Engineer: The target is the ascorbate-specific IIA component of the PTS system from Enterobacterales.

Target sequence: MLGIVLAGHTGFASGTLKSLKHLLGALPEQCISVEYTDWLSTNMLSRMMCDALHAADSGDGVVFITDILGAAPFRSAALMSHKHSKCEVVVGISLGSMIQLFPQRGGLTASEFRDQALELTRGQATSLWHEQNRHPTVMVRSPEACNIEN

Starting minibinder sequence: SLEEELKKKLEKEYEKEFGKNPKIMKIIRKILKEFFKYLDSGKYGVFELAAIFFNILEKYAGKLNKKDLNKIAKIQYEQLDEYAKKKKEAEN

This is the structural model for those sequences.
């Protein structure tokens, strides 16, 4: 099954894993969190992420889910992806896309998970203002549509 | 047991690095007392134990400088890594 390494600044990885446990009903298998705190060296971060990669990998590939494009967790994951086959790195993935894709990991390659997670996330990125102007929920209030008689 | 070996190794390595600093050693012993409760419970895998330790260490981040925090984290992770390798060998 495809492995996952969640890696990011304090609270990102552990908080995401906690949310996944709540929403999926159990702690997801082959899913390991790595925290990048302000006192941790980047060398130590990279060692922890490498160990997590190998622990999460069952031979079917691993996806790094990181918090900030170009930050240290992303850069460390990028370096590892160049050295390890079937390893992909994503950033900016919504919780909604994760809860939809995590149950399907047994049937996905790392590259398929990457592409589907990005597609789902782009479809979920919106605002209340955009939703109200695209699919209004206000009921019609014309007198002819109202059946009140007294 | 592998857990008792880990405890002895941690105490030895922290004493080696910080033994001349009673204030830091006092903090380390408080951290280890809390960590050992989780270790002794038998409920947690190695990656969970690592996360638990870092959460405990974060409670003391304001009382230690970043250089010492990094050294503590490095010592703990190295000993947990050795413990994990020994547990994996025992399962084989």
């Amino acid at each position: 099954m495809l492995g996952i390494v969640l890696a990011g600044h304090t609270g990102f990885a552990s908080g995401t894993l906690k949310s996944l446990k709540h929403l999926l009903g159990a702690l997801p298998e082959q899913c390991i969190s790595v925290e990048y705190t302000d006192w941790l060296s980047t060398n130590m971060l990279s060692r922890m992420m490498c160990d997590a990669l190998h622990a999460a990998d069952s031979g079917d590939g691993v996806v790094f889910i990181t918090d900030i494009l170009g930050a240290a967790p992303f850069r460390s994951a990028a370096l590892m992806s160049h050295k390890h086959s079937k390893c992909e790195v994503v950033v900016g993935i919504s919780l909604g896309s994760m809860i939809q894709l995590f149950p399907q990991r047994g049937g996905l390659t790392a590259s398929e998970f990457r592409d589907q997670a990005l597609e789902l996330t782009r479809g979920q990125a919106t605002s209340l203002w955009h939703e109200q102007n695209r699919h209004p929920t206000v009921m019609v209030r014309s007198p002819e549509a109202c059946n009140i008689e007294n | 047991s592998l857990e008792e070996e880990l405890k002895k190794k941690l105490e030895k390595e922290y004493e080696k690095e910080f033994g001349k600093n009673p204030k830091i050693m006092k903090i380390i012993r408080k951290i280890l007392k809390e960590f050992f409760k989780y270790l002794d419970s038998g409920k947690y895998g190695v990656f969970e134990l690592a996360a638990i330790f870092f959460n405990i260490l974060e409670k003391y981040a304001g009382k230690l400088n970043k250089k010492d925090l990094n050294k503590i984290a490095k010592i703990q992770y190295e000993q947990l890594d050795e413990y994990a390798k020994k547990k994996k060998e025992a399962e084989n």

Analyst: Every structure and outcome here is a prediction, and none rests on a binding measurement.

Engineer: The first round changes the binder from N to F at position 55, in helix 3. What happens?

Analyst: The starting design, our template, has no reliable placement on the target, so its contacts are unknown. The replacement is predicted to destabilize the complex, and the placement stays uncertain.

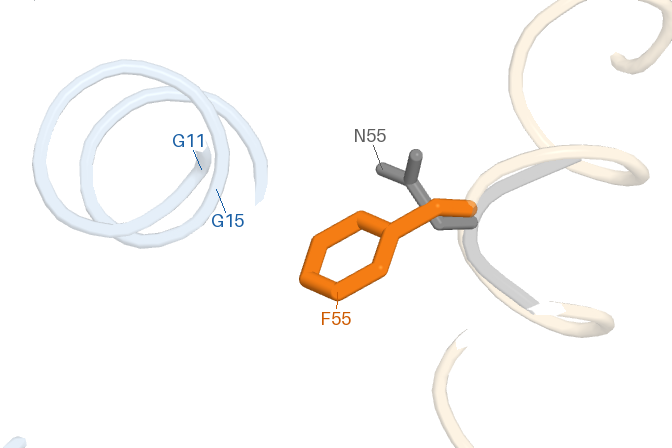
N to F at position 55 near target G11 and G15, with the old binder overlaid on the new pose, the old side chain gray, the new one orange and target residues blue. Each close-up shows one of several predicted models, with close polar atoms joined by dashes; the text counts only contacts that most of the models share.

Engineer: What about Y to I at position 77, in helix 4?

Analyst: Destabilization is predicted. Neither version docks convincingly, so no contact explains it.

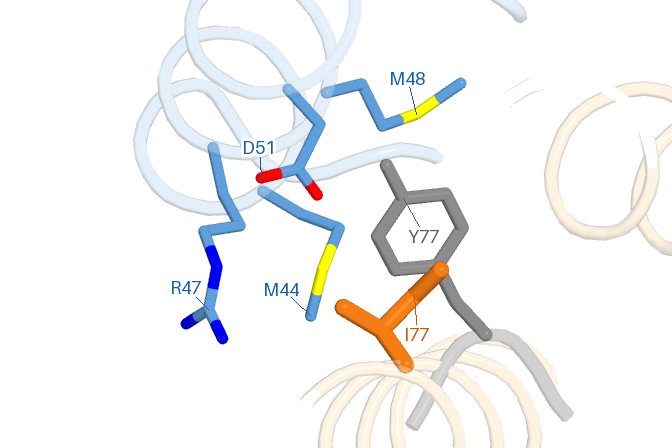
Y to I at position 77, with target M44, R47, M48 and D51.

Engineer: And A to I at position 73, in the same helix?

Analyst: This is also predicted to destabilize the complex. Isoleucine is bulkier, but without a trustworthy pose the cause is unclear.

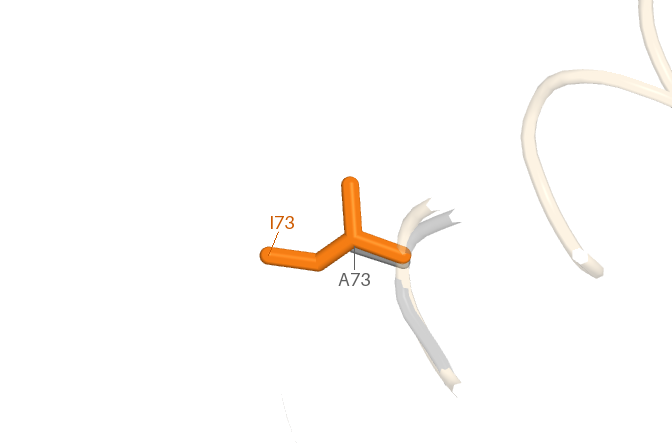
A to I at position 73, with the old binder overlaid on the new pose and no target residue close enough to draw.

Engineer: How does F to W at position 54, in helix 3, fare?

Analyst: The predicted complex is less stable, and the larger ring cannot be reliably located.

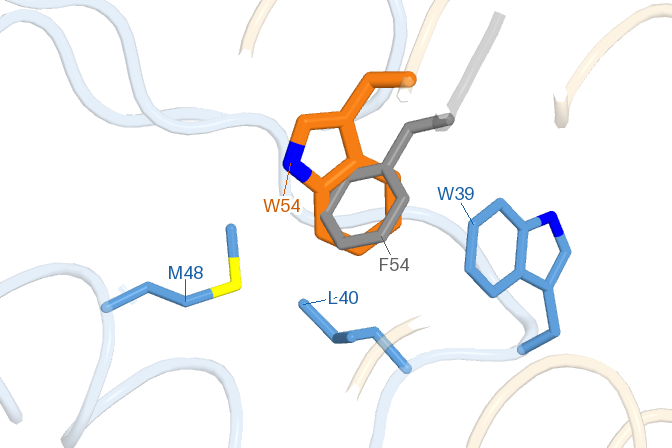
F to W at position 54, with target W39, L40 and M48.

Engineer: One turn along, what does E to W at position 58 do?

Analyst: Trading the acid for an aromatic ring is predicted to destabilize the complex, again with no dependable contacts to interpret.

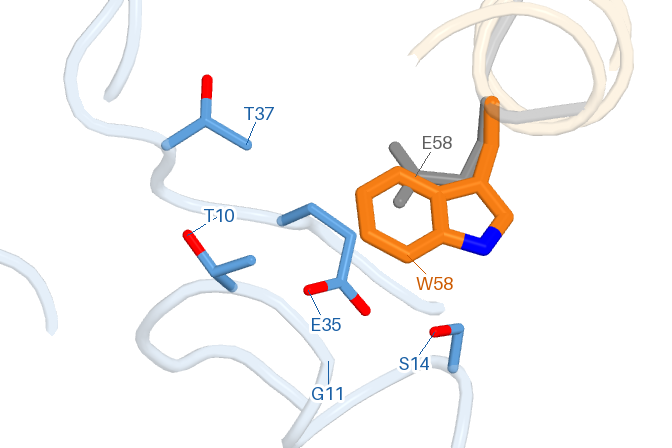
E to W at position 58, overlaid on the new pose near target S14, E35 and T37.

Engineer: And Y to R at position 77?

Analyst: Like isoleucine, arginine is predicted to destabilize the complex and leaves the pose unresolved. The starting design remains the template.

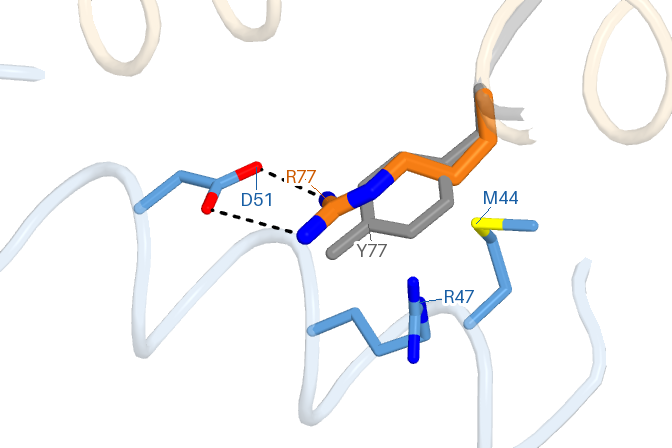
Y to R at position 77, overlaid on the new pose near target M44, R47 and D51.

Engineer: What follows from K to E at position 74, in helix 4?

Analyst: The lysine's contacts are unknown. Reversing its charge is predicted to stabilize the complex, and this variant becomes the template. The binder now has a defined pose, with E74 against target M44. Target R47 is one helical turn from M44, so removing the lysine may relieve repulsion between positive charges.

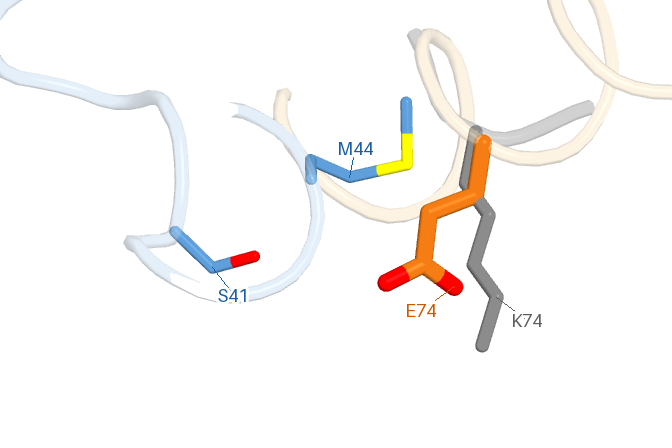
K to E at position 74, with target S41 and M44.

Engineer: The next round pairs A to L at position 61, in helix 3, with K to Y at position 66, in helix 4. What changes?

Analyst: In the template, A61 grazes target W39, while K66 rests on that ring and forms a salt bridge with target D38. Together the replacements are predicted to destabilize the complex, and the pose becomes uncertain. Crowding around W39 or losing the salt bridge could contribute, but this round cannot separate the two replacements.

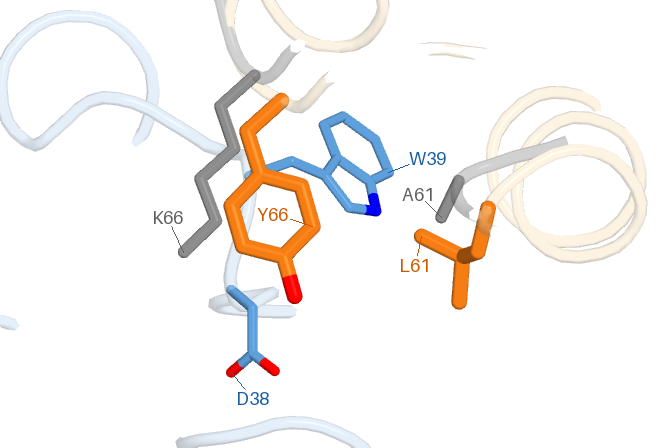
A to L at position 61 and K to Y at position 66, with target D38 and W39.

Engineer: Binder E74 lies against target M44. What about E to W at position 74?

Analyst: Predicted stability is about the same, so E74 stays. Tryptophan touches target N43, M44 and R47. Elsewhere, binder N70 gains contacts with target W39 and L40, and binder D81 forms a salt bridge with target R47, all without net benefit. Since a neutral residue serves as well as glutamate, the earlier gain may have come mainly from removing lysine.

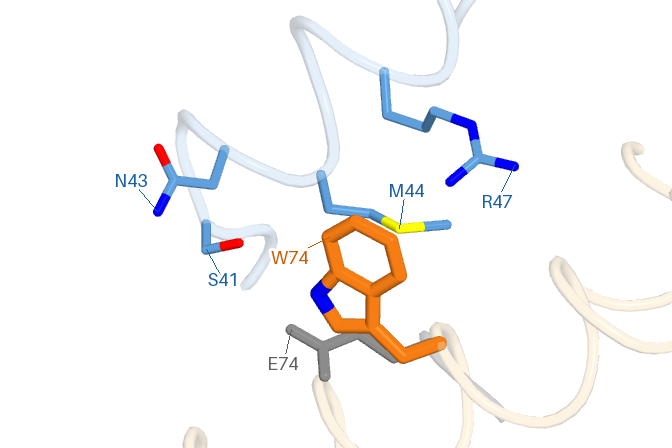
E to W at position 74, with target S41, N43, M44 and R47.

Engineer: How about E to R at position 58?

Analyst: Binder E58 hydrogen bonds to target W39 but sits near target D38, another negative charge. Arginine is predicted to destabilize the complex greatly, and no reliable pose remains. Its charge might seem to suit D38, but its side chain cannot accept a hydrogen bond from the tryptophan ring, which may matter more.

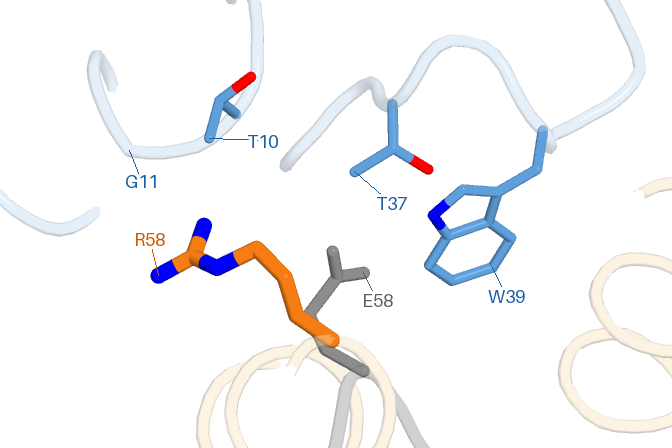
E to R at position 58, with target T10, G11, T37 and W39.

Engineer: What if E to N at position 58 is combined with K to Y at position 66?

Analyst: Both old residues contact target W39, and K66 pairs with target D38. The prediction shows essentially no change, so the template stays. Binder N58 keeps the hydrogen bond to W39, Y66 lies against D38 and W39, and binder N70 gains contacts with target W39 and L40. This suggests that position 58 needs a hydrogen-bonding oxygen more than a charge, and that the salt bridge is dispensable in this combination.

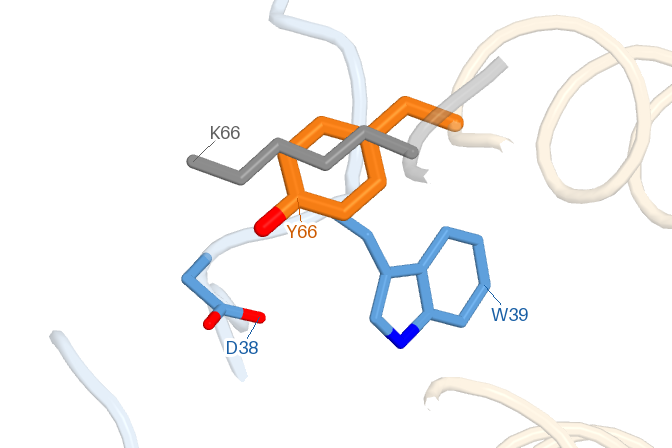
K to Y at position 66, with target D38 and W39.

Engineer: And E to K at position 58, replacing that same partner of target W39?

Analyst: A large destabilization is predicted, with no dependable placement. Like arginine, lysine is long, positive and unable to accept the hydrogen bond, so the cause is probably shared.

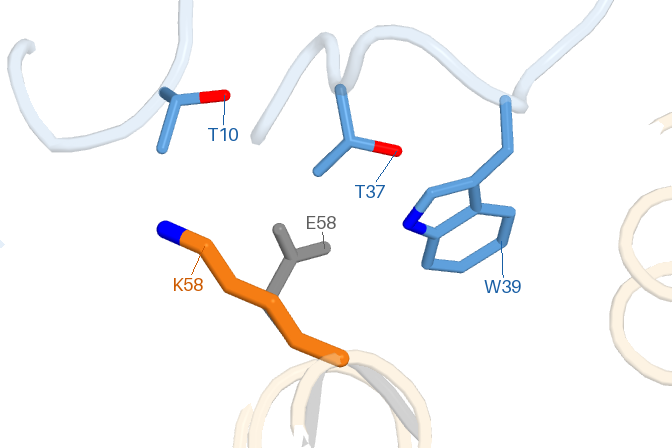
E to K at position 58, with target T10, T37 and W39.

Engineer: What does E to M at position 58 do at that spot beside target D38 and W39?

Analyst: It is predicted to destabilize the complex severely, and the pose is again uncertain. Methionine is neutral, so positive charge cannot be the whole explanation. The likelier common cause is the missing side-chain oxygen, which glutamate and asparagine both supply.

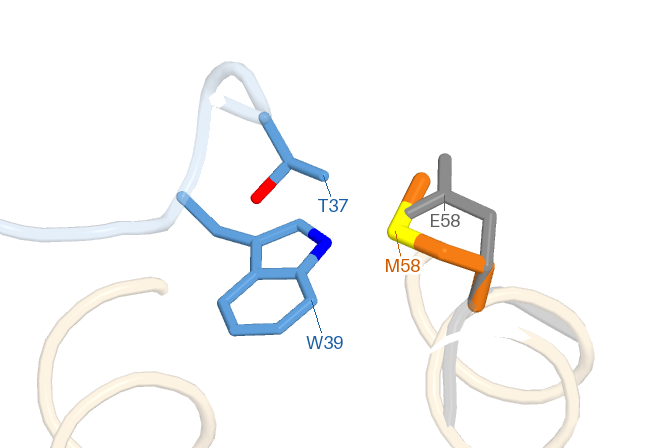
E to M at position 58, with the variant overlaid on the template's pose near target T37 and W39.

Engineer: Back in helix 4, what about Y to L at position 77?

Analyst: Binder Y77 lies across target M44, R47, M48 and D51, and hydrogen bonds to D51. Leucine leaves predicted stability roughly unchanged, so Y77 stays. L77 touches only R47, but binder N70 gains contacts with target W39 and L40, which may compensate. Isoleucine and arginine were tried on the starting design, so the difference could reflect either side chain or background.

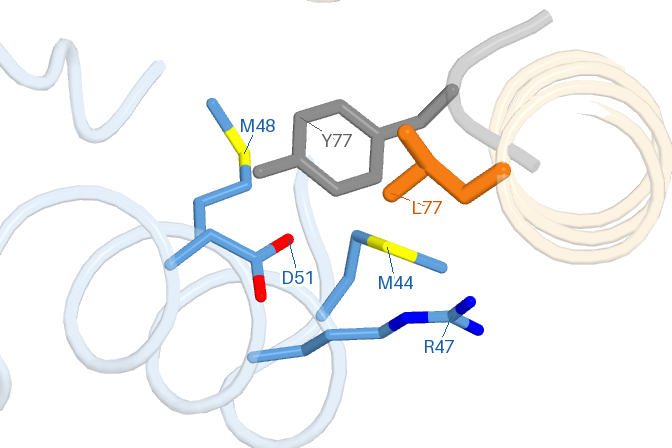
Y to L at position 77, with target M44, R47, M48 and D51.

Engineer: What happens with N to H at position 70, also in helix 4?

Analyst: Binder N70 hydrogen bonds to the backbone and side chain of target S41. Histidine is predicted neither to stabilize nor to destabilize the complex appreciably, and is not kept. It preserves both bonds and nestles against target L40 and S41, while binder E74 loses contact with target M44. Its polar ring seems able to stand in for the amide.

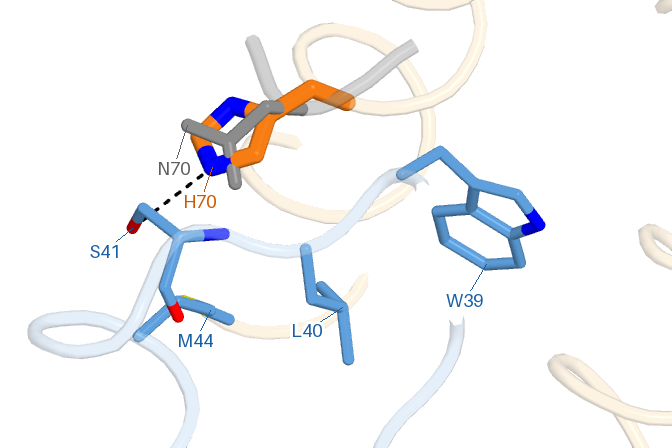
N to H at position 70, with target W39, L40, S41 and M44.

Engineer: And N to M at position 70, at the same contact with target S41?

Analyst: Methionine is predicted to destabilize the complex, leaving the placement in doubt. It cannot reproduce the hydrogen bonds of asparagine or histidine, which probably help position the binder on this target loop.

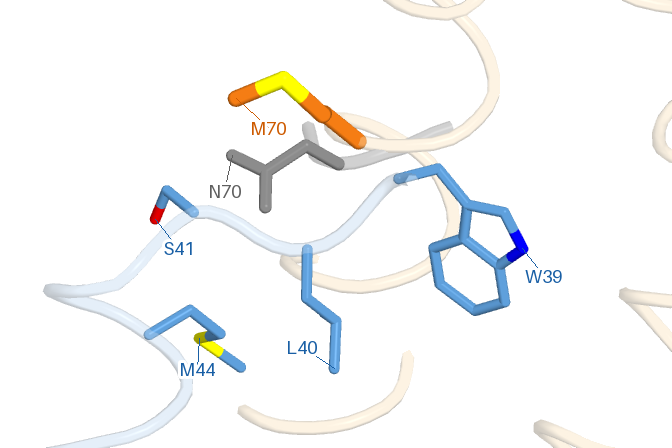
N to M at position 70, with target W39, L40, S41 and M44.

Engineer: Further along helix 4, how does D to M at position 81 fare?

Analyst: Binder D81 sits close to another acid, target D51. The replacement is predicted to stabilize the complex greatly and joins E74 in the template. M81 only brushes D51, so relief of repulsion is a likelier cause than its own packing. Elsewhere, binder F54 gains contact with target L40, binder E58 hydrogen bonds to target T37, and binder N70 bonds to the backbone of target W39.

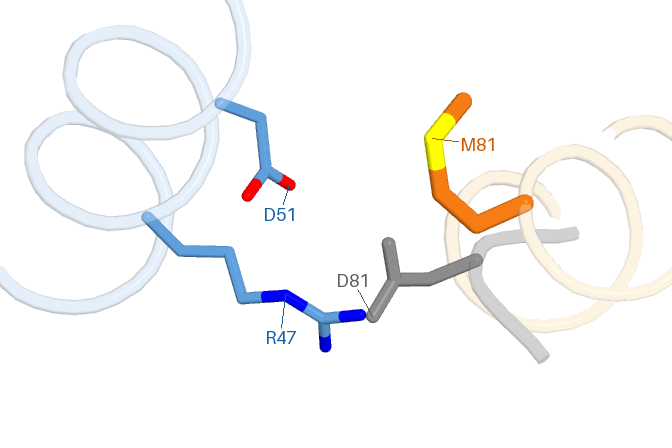
D to M at position 81, with target R47 and D51.

Engineer: What about F to L at position 54 together with N to F at position 55?

Analyst: Binder F54 touches target E35, W39, L40 and M48, and binder N55 hydrogen bonds to target S14. The pair is predicted to stabilize the complex, and both are carried forward. L54 retains contact with target E35 and M48, while F55 covers target G11, S14 and E35. Glycine has no side chain, which may let the ring lie close. F55 alone was unfavorable in the starting design, so it may need the smaller neighbor or the intervening replacements. Neither member of the pair can be credited separately.

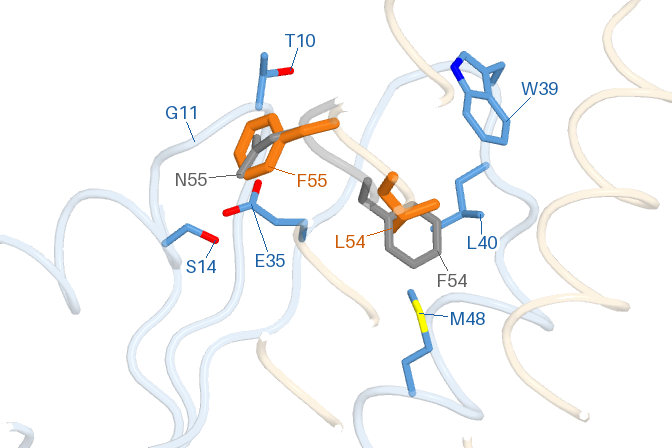
F to L at position 54 and N to F at position 55, with target residues including G11, S14, E35 and M48.

Engineer: Which design is best overall?

Analyst: The one with L54, F55, E74 and M81. Its complex is predicted to be far more stable than the starting one, with a confidently modelled interface.

Final sequence: SLEEELKKKLEKEYEKEFGKNPKIMKIIRKILKEFFKYLDSGKYGVFELAAIFLFILEKYAGKLNKKDLNKIAEIQYEQLMEYAKKKKEAEN

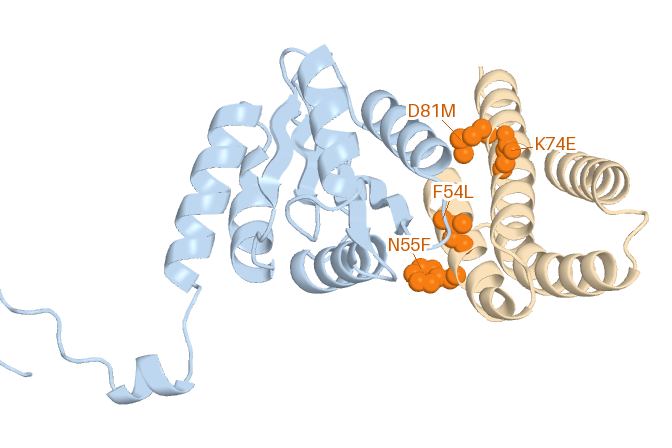
The whole final complex, with the target pale blue, the binder pale orange and side chains that differ from the start as orange spheres.

Engineer: What does this target want from a binder?

Analyst: The predictions favor surrounding target W39 with binder L57, K66, L69 and A73, supported by precise polar contacts. Binder position 58 suits a hydrogen-bond acceptor, with glutamate reaching target T37 and W39. Position 70 suits asparagine or histidine, bonding to target S41.

They also favor nonpolar packing along helix 3: binder L54 and F55 around target E35, and F47, which was never varied, against target I32, D51, A52 and A55. On helix 4, Y77 covers target M44 and M48 and bonds to D51, though leucine is tolerated, and binder E78 forms a salt bridge with target R47.

Finally, they favor glutamate or tryptophan over lysine at binder position 74, and neutral methionine over aspartate at 81, near target D51. They argue against arginine, lysine, methionine or tryptophan at 58, and against methionine at 70.